The target is a PepSY domain-containing protein from Vibrionaceae.

Target sequence: MLKKSVIYLAALLSIFSQNVLADNHQNGHELVQDIQTADTRIEIDEDQDEVYEAVKLGLIKPFSELYTTVAQDFNGRIIKVELEEDDDEWTYELKIVHNNNVLKVEYNAANLAITEIKGRDIRAALK

Starting antibody Fv, numbered sequentially along each chain: VH: EVQLVESGGGLVQPGGSLRLSCAASEINDDSDLNRWVRQAPGKGLEWVSDILRGIIRTYADSVKGRFSISRDNSKNTMYLQMSDLRAEDTAVYYCARGKEQAPWGADVWGQGTTVTVSS VL: DIQMTQSPASLSASVGDRVTISCQASQDVRDQLNWYQHKPGRAPKLLIFDASNLYTGVPSRFSGSGSGTHFTLTISSLQPEDIATYYCLQDIIPPFTFGGGTKVEIK

Backbone model:
Amino acid sequence: MLKKSVIYLAALLSIFSQNVLADNHQNGHELVQDIQTADTRIEIDEDQDEVYEAVKLGLIKPFSELYTTVAQDFNGRIIKVELEEDDDEWTYELKIVHNNNVLKVEYNAANLAITEIKGRDIRAALK
Amino acid sequence: EVQLVESGGGLVQPGGSLRLSCAASEINDDSDLNRWVRQAPGKGLEWVSDILRGIIRTYADSVKGRFSISRDNSKNTMYLQMSDLRAEDTAVYYCARGKEQAPWGADVWGQGTTVTVSS
Amino acid sequence: DIQMTQSPASLSASVGDRVTISCQASQDVRDQLNWYQHKPGRAPKLLIFDASNLYTGVPSRFSGSGSGTHFTLTISSLQPEDIATYYCLQDIIPPFTFGGGTKVEIK
């Protein structure tokens, strides 16, 4: 409590004319990662500005929406999230663990539709 | 009880296209109508494609890139769009349903529709 | 892909005989192995799901056993209506794959 309160207070004191947490060099990687994802490997190869603009244009839904959608679609735990762009189309590639099986799952990043599932025992992992 | 009826088979030249339909008497959820299986003359059964939960598409390697599975829930109908057809695609095509109470191995089948690819 | 090998490819037996058909998977499929009966001109019929569970309406003379990579379908007392080709199917890893079939005939 107190140590975190001090941190928030310090950030507030520095923000009054500012967005110390919202750096204006367009931190797209931070914008898309709008929730904490402990124990998950994150890979975003595209640069900060490109990701930032894509999120603003609705071409990428952020992690909060992604994780909500995945929880509706799958049993198991996300262990890796990769965000990729190809031919102006953005894709999330996930690794999900269920019953000691690792599934590769791909989502269209704009509409969060599943586009691919690979792995063992897919039947048990789908909700 | 669910009944499945395939249609759209016929004679087609190599390189041609054909769309198969599978009409279901009812659909209770997105997993009810989800599978195409085929049997070439003198051969065994071959899984062709699934559409899982009505949206997730998987294909046998022999048809990937040429066949496309889809579903129209408003019509209780599943489709198999076949393109760049080859002689080895000649077969009876069955649609089938997998459901949680019945295994994904398909418990309800149509009677089949015949596709012949010939010069 | 998981390769499914059935044996024998064909067999002939008398009415009342016990018939056993084998299915071998190239990888562990746990219990996700199904058995189908297919008669010419008819739709395939599910007999056994998840290795050993008898599907609704299937006569009790049919049974399945096995796990992992080796599975069997047994007909305890062969009847004339059991003339068909029998297939195993794994549904653990796409592409799902059938065995090559076992043709069963009456002597």

All structures and outcomes here are computed predictions, and none comes from an experiment.

## Mutant 1: heavy-chain G54L and W104D

With heavy-chain G54L and W104D, the binder is predicted to bind more weakly than the starting design. W104, in CDR-H3, lies against target R123 and L126, while G54, in CDR-H2, has no stable contact. The mutant cannot be placed reliably on the target. Trading a broad aromatic ring for a small charged group plausibly removes useful packing, although the two mutations are not separated. The starting sequence remains the working design.

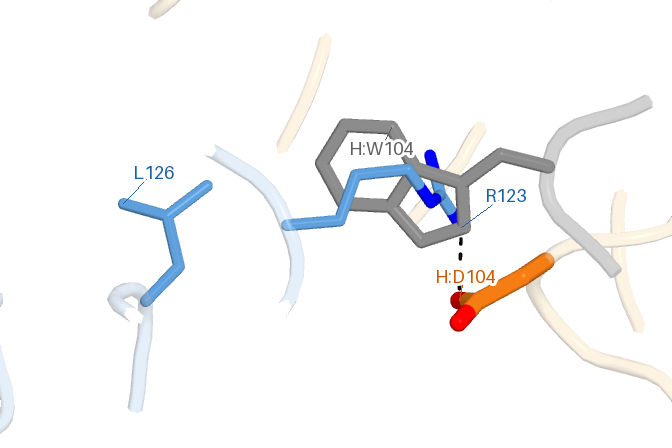
Heavy-chain W104D near target R123 and L126, with the old side chain gray, the new one orange and target residues blue. Only one of the repeated predictions is pictured each time, with dashes for its possible hydrogen bonds; a bond that most other predictions lack is treated as absent in the text.

## Mutant 2: heavy-chain P103N, light-chain R30E

Following heavy-chain P103N and light-chain R30E, predicted binding is about as strong as before. Heavy-chain N103 gains a backbone hydrogen bond to target R123, where proline had no lasting contact. In CDR-L1, the charge reversal swaps a salt bridge with target D121 for one with target R120, but leaves E30 near the like charge of D121. Gains and costs may cancel, and neither mutation is kept.

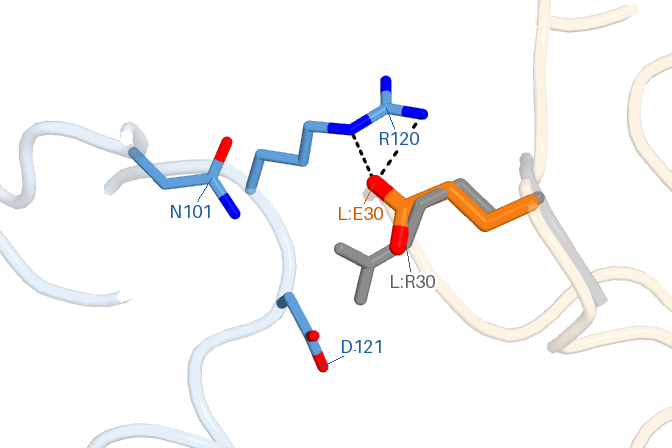
Light-chain R30E with target N101, R120 and D121.

## Mutant 3: heavy-chain R53L, I56M and P103A

Introducing heavy-chain R53L, I56M and P103A decreases predicted affinity. In the working design's CDR-H2, R53 rests against target L126 and I56 against target I114 and I117, while P103 makes no consistent contact. The mutant has no dependable bound model. Reshaping the CDR-H2 side chains may spoil their fit to this hydrophobic patch, but no single mutation can be blamed. All three are dropped.

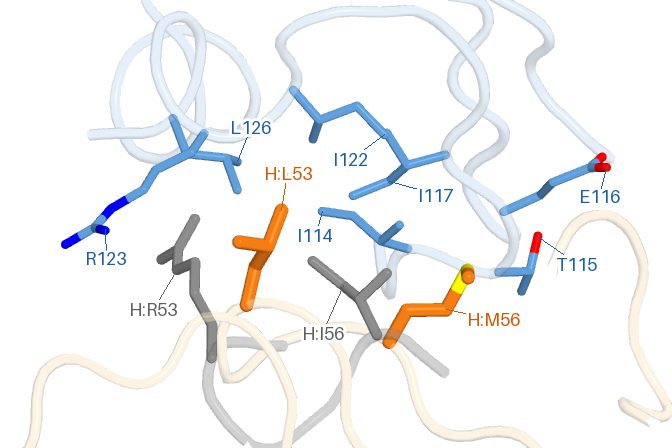
Heavy-chain R53L and I56M with target residues including I114, I117 and L126.

## Mutant 4: light-chain I93E

In the presence of light-chain I93E, modelled binding appears enhanced. I93, in CDR-L3, only leans against R120 in a target loop. Glutamate keeps that contact, also touches target G119, and forms a salt bridge with R120. The likely advantage is that its methylene groups still pack while its carboxylate answers the arginine's charge. This mutant becomes the working design.

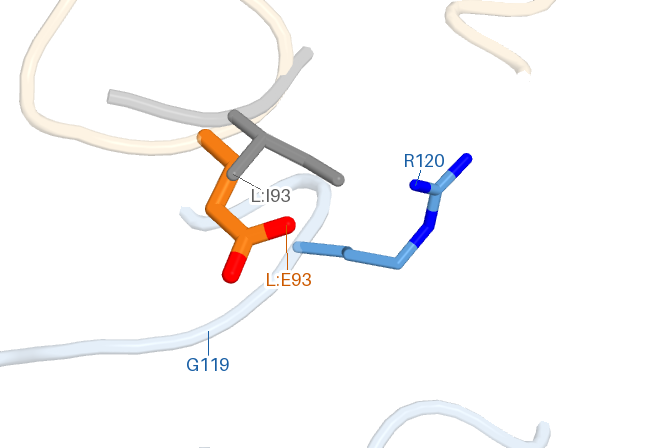
Light-chain I93E with target G119 and R120.

## Mutant 5: light-chain Q27M

After light-chain Q27M, the binder is expected to hold the target about as tightly as the working design does. Q27, in CDR-L1, only grazes target R120, and methionine makes no persistent contact. The position seems too peripheral for this swap to matter, and Q27 stays.

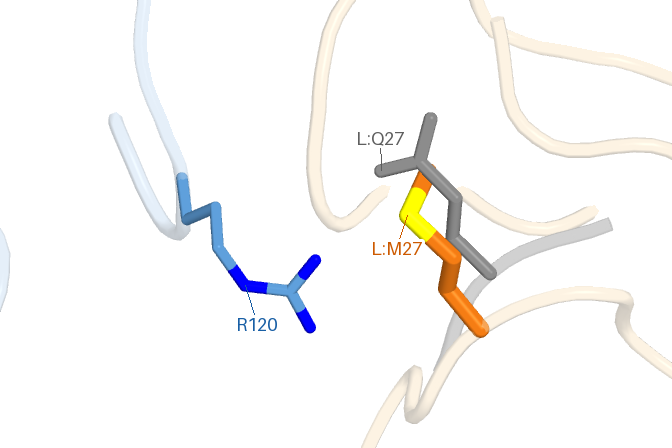
Light-chain Q27M near target R120.

## Mutant 6: heavy-chain I56L, light-chain E93R

With heavy-chain I56L and light-chain E93R, the binder is predicted to bind far more weakly than the working design, and its placement becomes uncertain. Heavy-chain I56 had been nestled against target F74, I114, I117 and L126, and leucine branches differently. Light-chain R93 removes the salt bridge with target R120 and would put a positive charge beside it. That reversal is a likely cause, though leucine may contribute. Both are discarded.

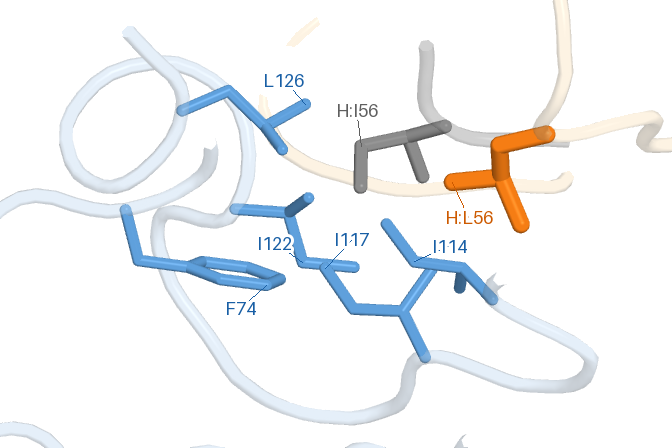
Heavy-chain I56L with target F74, I114, I117, I122 and L126.

## Mutant 7: light-chain D91V

Following light-chain D91V, the binder is predicted to bind the target more weakly. D91, in CDR-L3, forms a salt bridge with R123 on a target helix. Valine cannot pair with that charge, and no reliable complex emerges. As the only mutation here, it suggests that an acidic partner for R123 is valuable. D91 is retained.

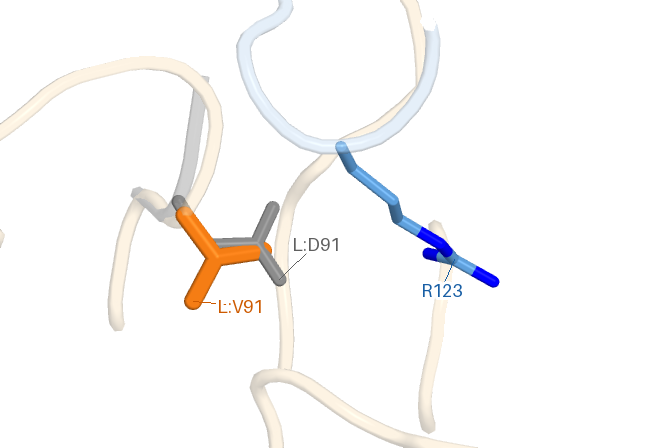
Light-chain D91V with target R123.

## Mutant 8: heavy-chain I56V, light-chain Q32R

Introducing heavy-chain I56V and light-chain Q32R increases predicted affinity. The smaller heavy-chain V56 keeps isoleucine's beta branch and still meets target I117 and L126, but lets go of F74 and I114. Light-chain R32, in CDR-L1, lies along target R123 as glutamine did and adds a salt bridge with target D121. That bridge may outweigh the nearby like charge of R123, though the credit cannot be divided between the mutations. Both enter the working design.

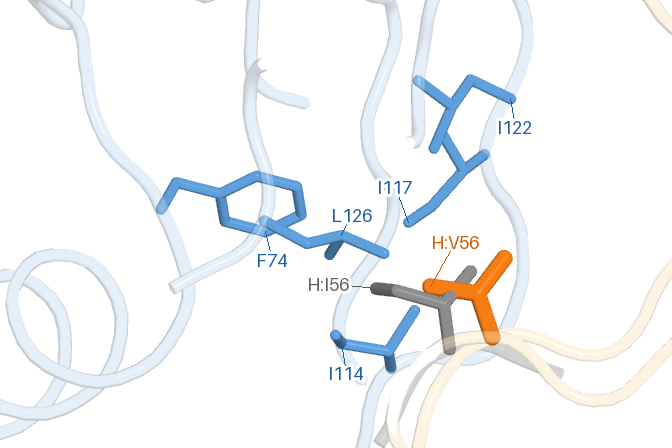
Heavy-chain I56V with target F74, I114, I117, I122 and L126.

## Mutant 9: heavy-chain R53Q and W104Y, light-chain I92R

In the presence of heavy-chain R53Q and W104Y and light-chain I92R, modelled binding appears greatly diminished, with no trustworthy bound arrangement. Heavy-chain R53 had touched target L126 and hydrogen-bonded to the backbone of K127, and heavy-chain W104 had covered target R123. Light-chain I92 had lain against target R120 and D121, with a backbone-to-backbone hydrogen bond to D121. Shorter reach, a smaller ring or extra positive charge near R120 could each hurt. None is kept.

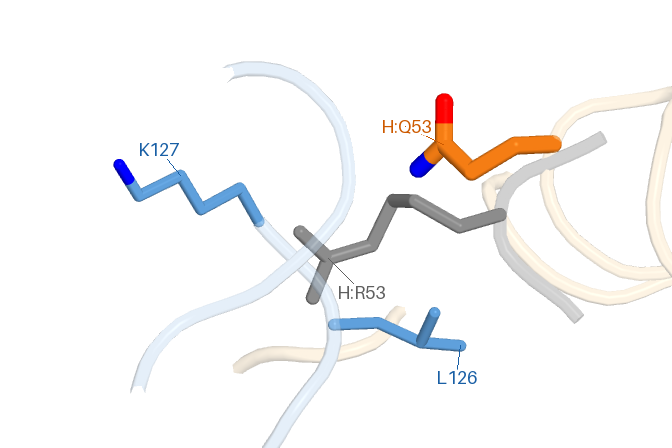
Heavy-chain R53Q, overlaid on the working design's pose, with target L126 and K127.

## Mutant 10: heavy-chain R53H, light-chain I92L

After heavy-chain R53H and light-chain I92L, the binder is expected to hold the target far more loosely than the working design does. Its position on the target is again unresolved. Histidine may be too short to reach the target K127 backbone, and leucine may fit target R120 and D121 less well than isoleucine. These positions also changed together in mutant 9, so either or both could be sensitive. The working design stands.

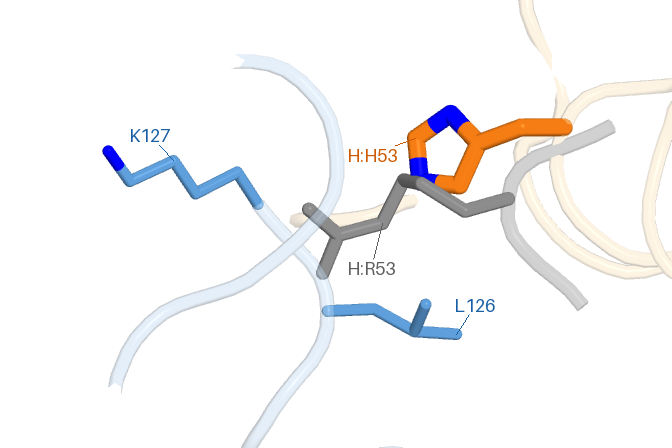
Heavy-chain R53H, overlaid on the working design's pose, with target L126 and K127.

## Mutant 11: heavy-chain T58H, K99A and P103L

With heavy-chain T58H, K99A and P103L, the binder is predicted to bind more strongly than the working design. None of the old residues holds a stable contact, and neither do A99 and L103 in CDR-H3. H58, in CDR-H2, hydrogen-bonds to the backbone of I117 in a target strand. Nearby, heavy-chain V56 gains target E116 and W104 gains target I122, while I55 loses target I114. The new hydrogen bond is a reasonable explanation, but changes in loop shape may share in it. All three carry forward.

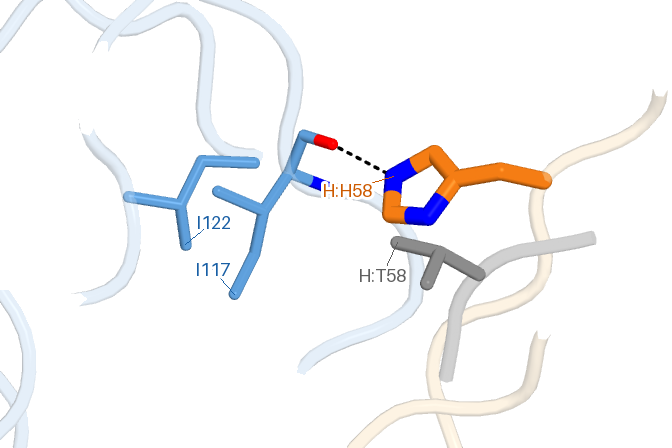
Heavy-chain T58H with target I117 and I122.

## Mutant 12: heavy-chain A102L

Following heavy-chain A102L, predicted binding is much weaker. Both alanine and leucine at this CDR-H3 position just brush target R123. Elsewhere, light-chain E93 loses its contact with target G119, and light-chain P94 with target I122. These losses hint at a shifted binder, but the local contacts do not explain so large a drop. A102 stays.

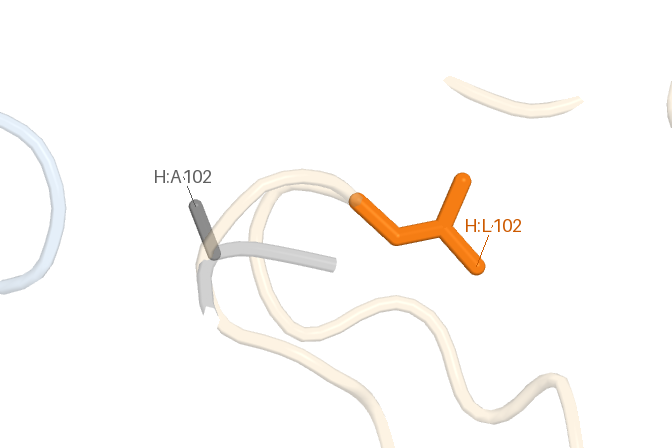
Heavy-chain A102L, with the working design overlaid on the mutant's pose and no target residue close enough to draw.

## Mutant 13: heavy-chain S31K, G54L and G98S, light-chain P94Y

Introducing heavy-chain S31K, G54L and G98S with light-chain P94Y increases predicted affinity. Heavy-chain K31, in CDR-H1, reaches target K127, which serine did not, while L54 and S98 make no lasting contact, like the glycines before them. Light-chain Y94 takes over proline's contact with target I122, offering a larger surface.

The surroundings also rearrange. Heavy-chain R53 forms a salt bridge with target D73, V56 regains target I114, and W104 regains target L126. Heavy-chain L52 and R53 leave L126, and light-chain E93 leaves target G119. The gain belongs to the set, which becomes the working design. G54L is tolerated here, which points toward W104D as the trouble in mutant 1.

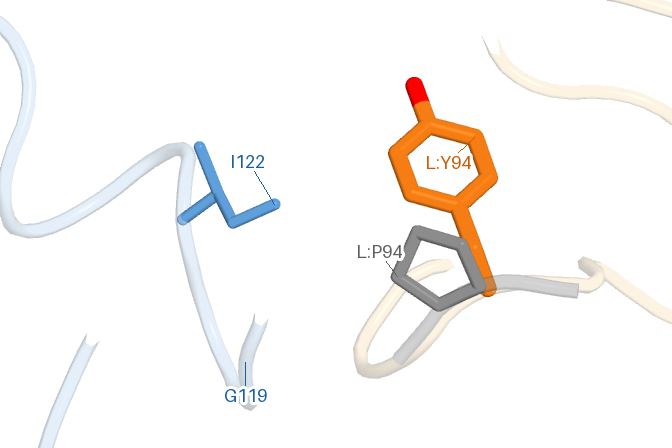
Light-chain P94Y with target G119 and I122.

## Mutant 14: heavy-chain A102L

In the presence of heavy-chain A102L, now on the updated working design, modelled binding appears essentially unaffected. L102 makes a backbone hydrogen bond to target R123, where alanine had no stable contact. Heavy-chain V56 gains target T115 and Q101 hydrogen-bonds to the target K127 backbone, while heavy-chain K31 and L103 lose their contacts with K127 and R123, respectively. The contrast with mutant 12 suggests that the cost of this leucine depends on the surrounding sequence. It is not adopted.

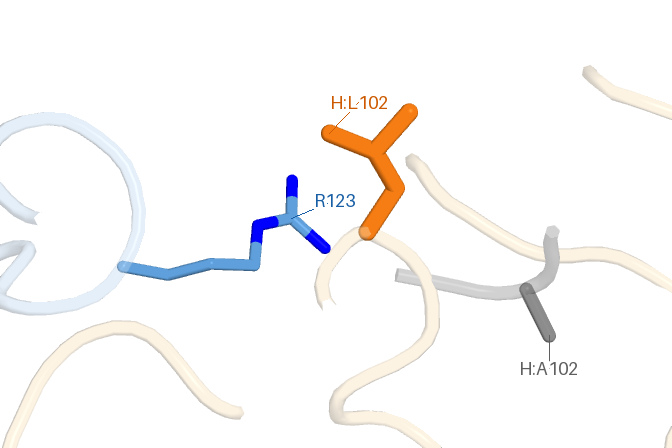
Heavy-chain A102L near target R123, with the working design overlaid on the mutant's pose.

## Mutant 15: light-chain D28E

After light-chain D28E, the binder is expected to hold the target about as tightly as before. This CDR-L1 position keeps its backbone hydrogen bond to target R120, and the longer side chain adds a salt bridge. Heavy-chain K31 loses target K127. Since light-chain E93 already pairs with R120, another acid may add little. D28 stays.

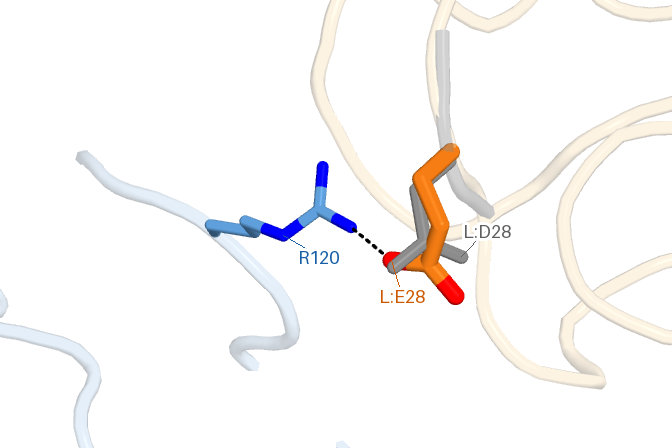
Light-chain D28E with target R120.

## Mutant 16: heavy-chain V56I, light-chain D28S, I92L and Y94N

With heavy-chain V56I and light-chain D28S, I92L and Y94N, the binder is predicted to bind far more weakly than the working design. Heavy-chain I56 keeps target I114 and I117 but loses E116. Light-chain S28 gives up the hydrogen bond to target R120, and N94 scarcely reaches target I122. Light-chain L92 preserves isoleucine's contacts. On the heavy chain, L52 gains target L126, A102 gains a backbone hydrogen bond to target R123, and L103 slips off R123. Weaker holds on R120 and I122 plausibly contribute, but no mutation is isolated. None is kept.

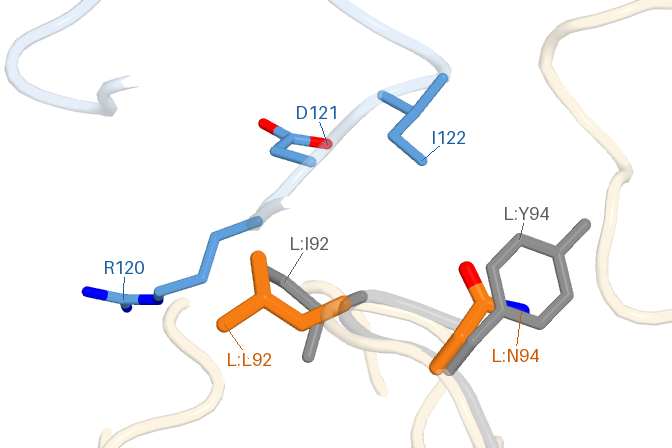
Light-chain I92L and Y94N with target R120, D121 and I122.

## What this target wants from a binder

The best design overall is mutant 13, predicted to bind far more strongly than the start, with a confidently modelled interface. It carries heavy-chain S31K, G54L, I56V, T58H, G98S, K99A and P103L, and light-chain Q32R, I93E and P94Y.

Final sequence: VH: EVQLVESGGGLVQPGGSLRLSCAASEINDDKDLNRWVRQAPGKGLEWVSDILRLIVRHYADSVKGRFSISRDNSKNTMYLQMSDLRAEDTAVYYCARSAEQALWGADVWGQGTTVTVSS VL: DIQMTQSPASLSASVGDRVTISCQASQDVRDRLNWYQHKPGRAPKLLIFDASNLYTGVPSRFSGSGSGTHFTLTISSLQPEDIATYYCLQDIEYPFTFGGGTKVEIK

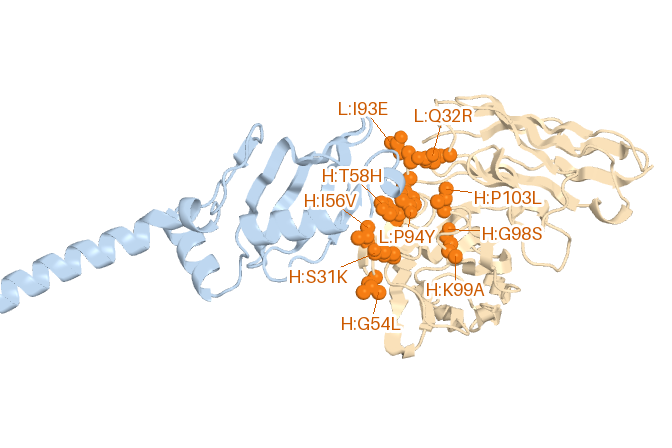
The final complex, with the target pale blue, the binder pale orange and side chains that differ from the start as orange spheres.

The predictions favor a light chain that matches the alternating charges of target R120, D121 and R123. Acidic E93 pairs with R120, basic R30 and R32 with D121, and acidic D50 with R123. Light-chain D91 also appears worth keeping, although its earlier bridge to R123 is not evident in the final model. Light-chain D28 and I92 add backbone hydrogen bonds to this stretch, and Y94 supplies hydrophobic surface against target I122.

On the heavy chain, they favor the large aromatic W104 over target I122, R123 and L126, with L103 beside R123. Compact hydrophobic residues, I55 and V56, cover target I114 through I117, and H58 hydrogen-bonds to the I117 backbone. The long, basic R53 reaches target D73 and the K127 backbone, with K31 alongside K127.

The clearest thing to avoid is a nonpolar replacement for light-chain D91. Reversing the charge of light-chain E93, shrinking light-chain Y94, and replacing light-chain I92 or heavy-chain R53 or W104 also accompany weaker predicted binding, though only in combination with other mutations. A further salt bridge to target R120 brings no predicted gain, and bulk at heavy-chain position 102 is neutral at best.